Scientist: The binder covers a patch of strands and loops, rich in arginine, on a Heparinase II/III-like C-terminal domain-containing protein from Caulobacteraceae.

The target sequence is: MAIRFHLAPNVRATIARDQRSVLIQGPTTPAWWLRNDAAEVAIEHSVHYEDGLPRQTSQVVLRARAPAGAGARIRWKLAQVPPQA

The starting antibody Fv is: VH: EVQLVESGGGLIQPGGSLRLSCAASGLTVSDYFMHWVRQAPGKGLEWVSVLINTGNTYYADSVKGRFTISRNNSKNTLYLQMNSLRAEDTAIYYCARGKNLGLDSWGQGTLVTVSS VL: DIQMTQSPSSVSASVGDRVTITCRASQGIDFELAWYQQKPGKAPQLLIYATDKLASGVPPRFSGSGSGTDFTLTITSLQPEDFASYYCQQDGGDPAVTFGGGTKVEIK

Colleague: Numbering runs sequentially along each chain. All structures and outcomes here are computed, not measured.

Scientist: What happens with heavy Asn53 to Phe and light Gly92 to Asn?

Colleague: Computed binding goes up, making this the current lead. In CDR-H2, Asn53 only grazes the target, whereas Phe rests against its Ala16 and Trp33, a plausible nonpolar match. In CDR-L3, Asn92 hydrogen-bonds to target Lys77 by side chain, where glycine uses backbone. Either could be responsible.

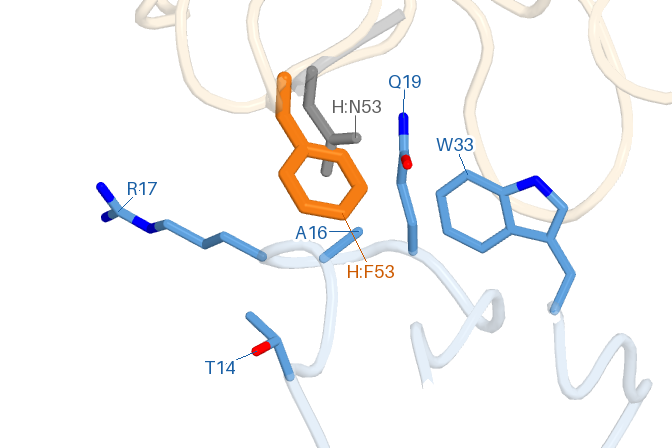
Heavy Asn53 to Phe near target Ala16 and Trp33, with the old side chain gray, the new orange and target residues blue. The close-ups each come from a single predicted structure, whose polar contacts are dashed; the text goes by what most predictions agree on, which may be fewer bonds.

Scientist: And light Glu32 to Tyr, Thr51 to Ser and Asp94 to Asn?

Colleague: The calculation disfavors them. Tyrosine in CDR-L1 still touches target Arg35 and Lys77 but loses glutamate's salt bridges, the likeliest cost. Position 51 stays peripheral, and Asn94 trades target Pro82 for a hydrogen bond to Trp33.

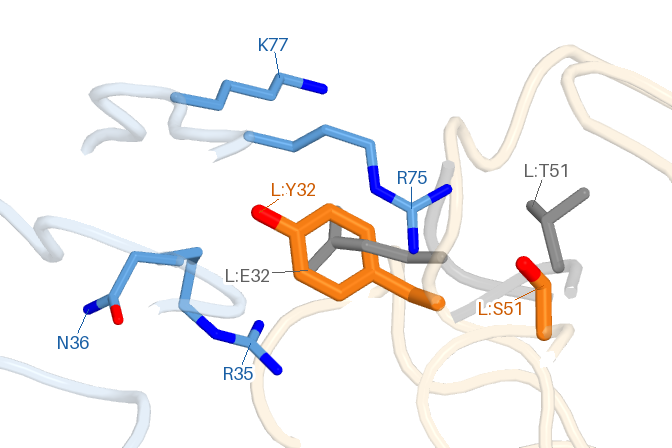
Light Glu32 to Tyr and Thr51 to Ser, with target Arg35, Arg75 and Lys77.

Scientist: What about heavy Lys99 to Phe with light Lys53 to Tyr?

Colleague: This design is predicted to bind more tightly and becomes the current lead. Both side chains at 99, in CDR-H3, lie against target Asp18. In CDR-L2, Tyr53 gives up a salt bridge to target Asp37 but hydrogen-bonds to both Asp37 and Arg73. A neutral hydroxyl may suit these oppositely charged neighbors.

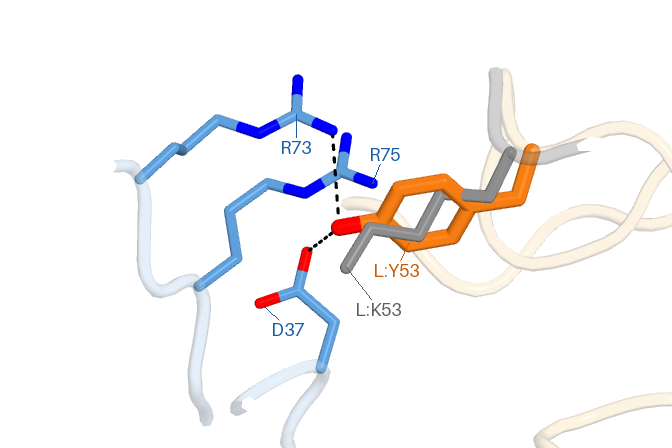
Light Lys53 to Tyr, with target Asp37 and Arg73.

Scientist: Heavy Leu101 to Met, plus light Phe31 to Trp?

Colleague: Computed binding holds steady, so the lead stays. Met101 in CDR-H3 keeps target Arg20 and adds Asn36. The larger ring in CDR-L1 extends to target Arg35 and Lys77, while light Asp30 loses Lys77. The wider contact brings no evident gain.

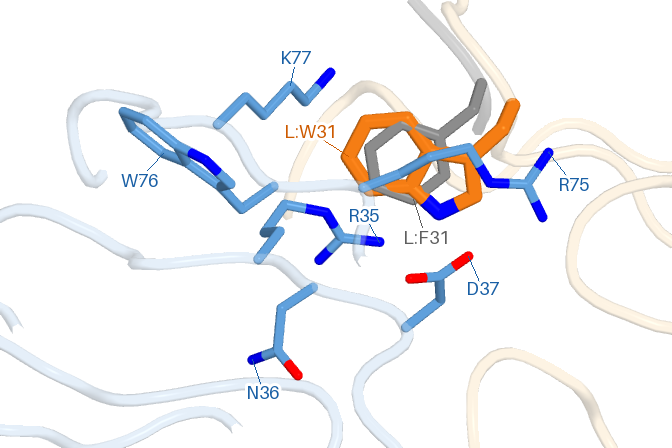
Light Phe31 to Trp, with target Arg35, Arg75, Trp76 and Lys77.

Scientist: Suppose light Tyr53 goes back to Lys, and Asn92 to Gly?

Colleague: The predicted effect is negative. Lysine regains its salt bridge to target Asp37 but sits near the like-charged Arg73, and glycine loses asparagine's hydrogen bonding to target Lys77. Both could hurt.

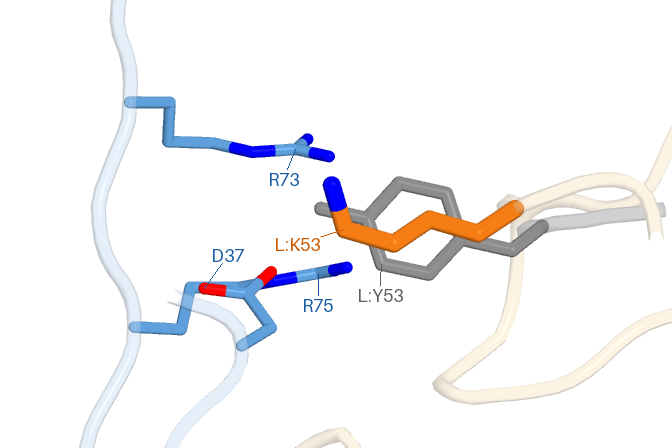
Light Tyr53 to Lys, with target Asp37 and Arg73.

Scientist: How about heavy Tyr32 to Thr alone?

Colleague: The prediction is essentially unchanged, and we keep tyrosine. Its ring in CDR-H1 leans on target Arg17, while threonine makes no lasting contact, so that packing seems dispensable.

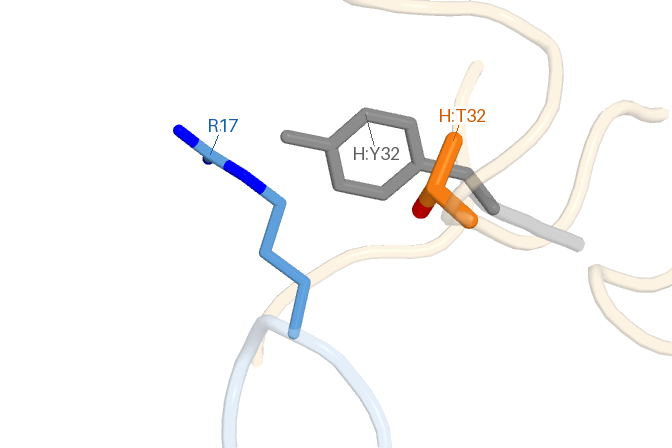
Heavy Tyr32 to Thr, with target Arg17.

Scientist: And light Asp94 to Met?

Colleague: That mutation is predicted to strengthen binding and joins the lead. Aspartate in CDR-L3 only brushes target Pro82, but methionine settles against Trp33 and Arg35. Its flexible, nonpolar chain probably suits the indole ring and arginine's hydrocarbon stem.

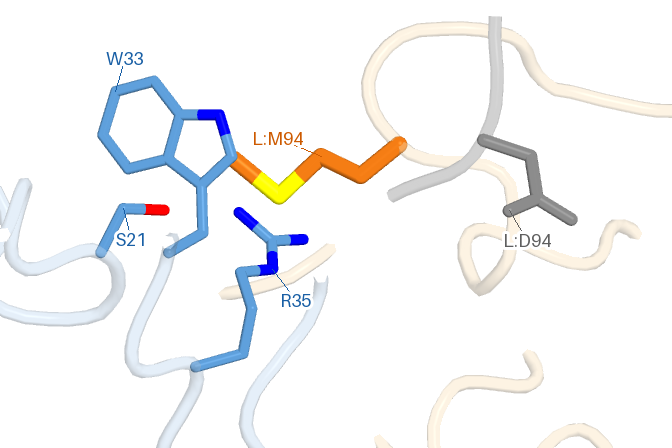
Light Asp94 to Met, with target Trp33 and Arg35.

Scientist: What of light Tyr53 to Lys, Asn92 to Ser and Met94 to Asp?

Colleague: Computed binding goes down. Lys53 loses the hydrogen bond to target Arg73, Ser92 holds target Lys77 only through backbone, and Asp94 leaves Trp33 and Arg35. Giving up methionine probably contributes, given its effect alone.

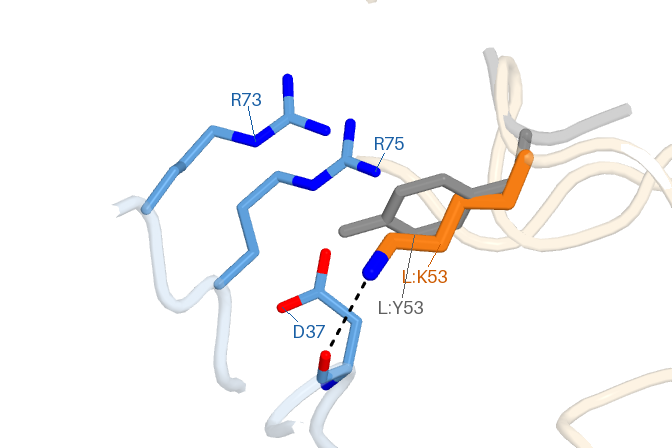
Light Tyr53 to Lys, with target Asp37 and Arg73.

Scientist: Heavy Asp31 to Thr, together with heavy Tyr58 to Phe?

Colleague: They are predicted to weaken binding. In CDR-H1, a salt bridge to target Arg17 becomes a hydrogen bond. In CDR-H2, Phe58 still meets target Pro82 but lacks the hydroxyl that bonds to its backbone. The costs can't be separated.

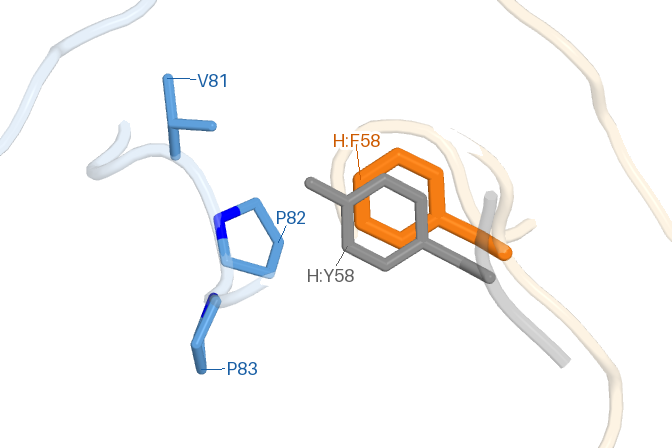
Heavy Tyr58 to Phe, with target Pro82.

Scientist: And heavy Asp31 to Gly, Ile52 to Val and Phe99 to Tyr?

Colleague: The predicted effect is neutral, leaving the lead as it is. Val52 in CDR-H2 keeps target Trp33, and Tyr99 keeps Asp18. Glycine loses the salt bridge to target Arg17, which may be nonessential unless the other mutations compensate.

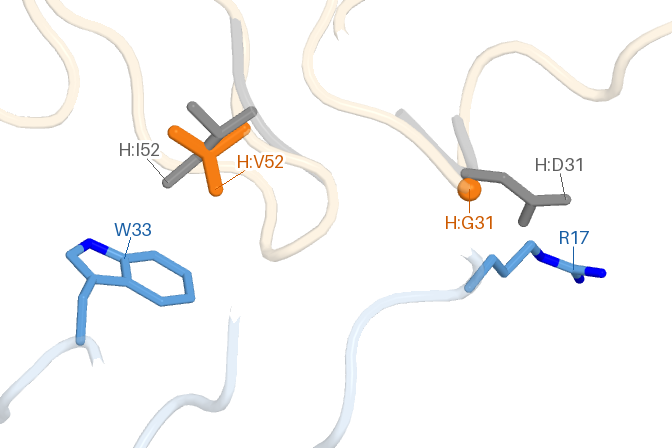
Heavy Asp31 to Gly and Ile52 to Val, with target Arg17 and Trp33.

Scientist: What about heavy Ile52 to Trp and Leu103 to Phe?

Colleague: Computed binding stays about level, and neither is kept. Tryptophan reaches beyond target Trp33 to Val81, while heavy Thr57 loses a hydrogen bond to target Gln84. Neither residue at 103, in CDR-H3, steadily touches the target.

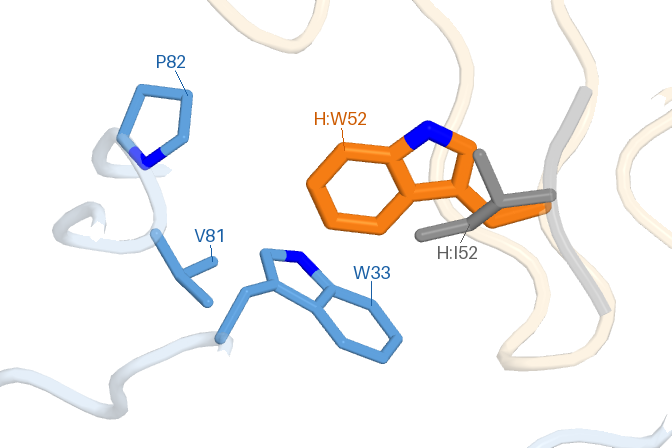
Heavy Ile52 to Trp, with target Trp33 and Val81.

Scientist: Light Asp52 to Glu?

Colleague: It is disfavored by the calculation. Both acids in CDR-L2 form salt bridges with target Arg73 and Arg75, so the contacts don't explain it. Perhaps the longer chain fits less comfortably.

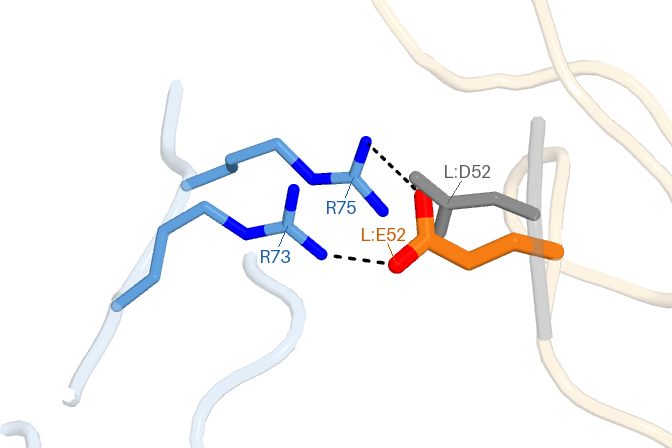
Light Asp52 to Glu, with target Arg73 and Arg75.

Scientist: And heavy Ile52 to Trp with light Gly93 to Gln and Pro95 to Tyr?

Colleague: The predicted effect is positive, and all three enter the lead. Trp52 again adds target Val81. In CDR-L3, Gln93 grazes target Lys77, and Tyr95 takes over proline's contact with Pro82. Added packing may outweigh the hydrogen bonds lost from heavy Thr57 and Tyr58, but no single mutation can be credited.

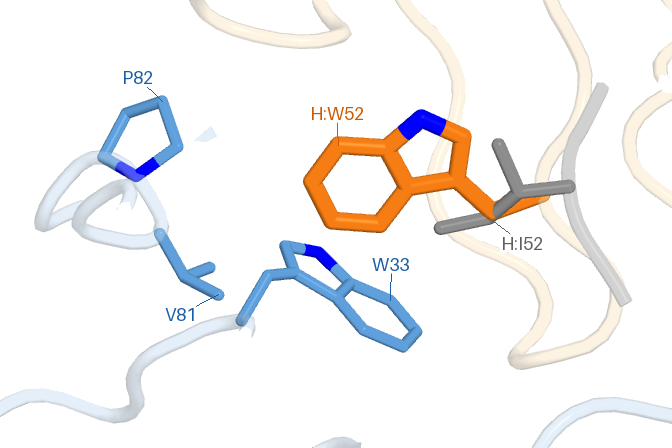
Heavy Ile52 to Trp, with target Trp33, Val81 and Pro82.

Scientist: What if light Tyr95 goes to Gly?

Colleague: Computed binding hardly moves, so tyrosine stays. Glycine nearly loses target Pro82, but heavy Trp52 now touches that proline and heavy Tyr58 regains its hydrogen bond there, possibly compensating.

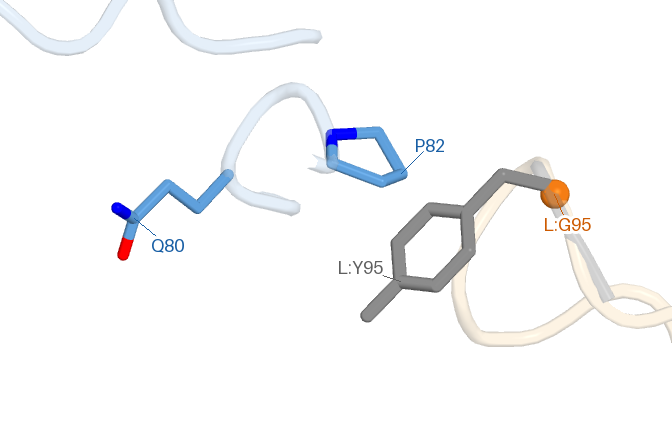
Light Tyr95 to Gly, with target Gln80 and Pro82.

Scientist: Light Phe31 to Leu and Tyr53 to Phe?

Colleague: This design is predicted to bind more weakly. Leucine picks up target Asp37 and Lys77 but loses Trp76. Phe53 cannot make tyrosine's hydrogen bonds to target Asp37 and Arg73. Either the missing ring or the missing hydroxyl could account for it.

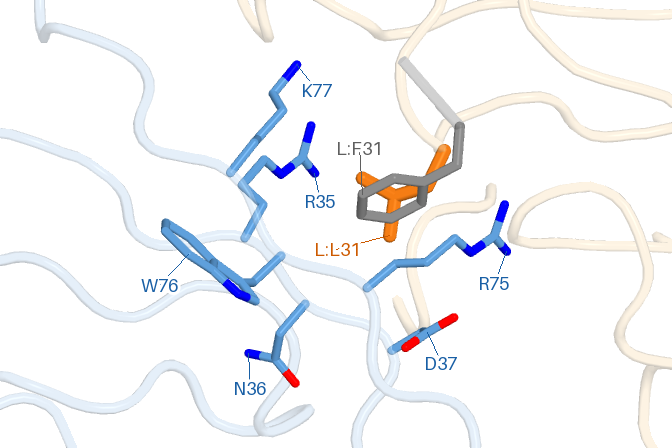
Light Phe31 to Leu, with target Asp37, Arg75, Trp76 and Lys77.

Scientist: How about heavy Asp31 to Trp, heavy Phe99 to Lys and light Glu32 to Trp?

Colleague: Computed binding goes down sharply. Lys99 still touches target Asp18, but the tryptophans retain packing without the salt bridges to target Arg17, Arg35 and Lys77. Light Phe31 also loses target Asn36 and Trp76. Lost charge pairing and added bulk are both plausible causes.

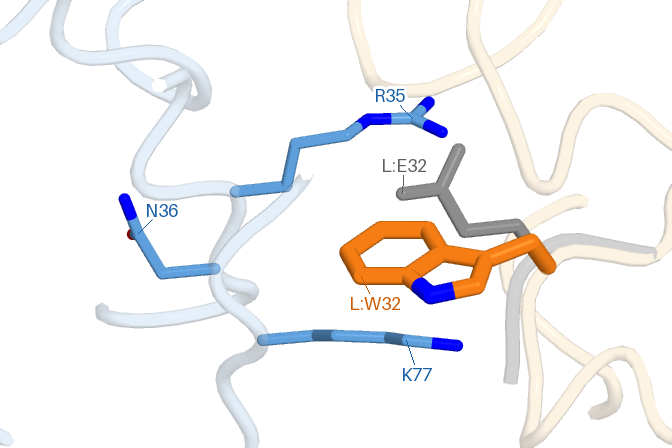
Light Glu32 to Trp, with target Arg35 and Lys77.

Scientist: Which design comes out best overall?

Colleague: The current lead, with heavy Trp52, Phe53 and Phe99 and light Tyr53, Asn92, Gln93, Met94 and Tyr95. It is predicted to bind far more tightly than the start, with a confidently modelled interface.

Its sequence is: VH: EVQLVESGGGLIQPGGSLRLSCAASGLTVSDYFMHWVRQAPGKGLEWVSVLWFTGNTYYADSVKGRFTISRNNSKNTLYLQMNSLRAEDTAIYYCARGFNLGLDSWGQGTLVTVSS VL: DIQMTQSPSSVSASVGDRVTITCRASQGIDFELAWYQQKPGKAPQLLIYATDYLASGVPPRFSGSGSGTDFTLTITSLQPEDFASYYCQQDNQMYAVTFGGGTKVEIK

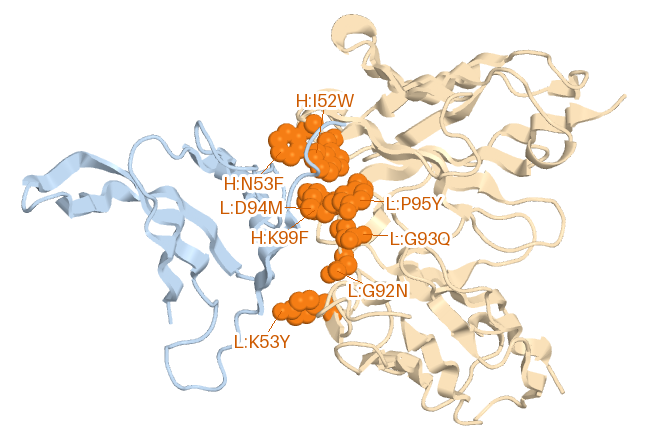
The final complex, with the target pale blue, the binder pale orange and side chains differing from the start as orange spheres.

Scientist: So what does this target want from a binder?

Colleague: The predictions favor acids facing its basic patch: light Glu32 at Arg35 and Lys77, and light Asp52 at Arg73 and Arg75. Around target Trp33 they favor nonpolar side chains, most clearly light Met94, with heavy Phe53 and Trp52 supported only in combination. The better designs also have hydrogen-bonding light Tyr53 and Asn92, and aromatic light Phe31 and heavy Phe99. Heavy 32 and light 95 appear tolerant.

The calculations argue against lengthening light Asp52 or returning light 94 to aspartate. From combined mutations, they also suggest avoiding aromatics in place of light Glu32, and lysine or phenylalanine at light 53.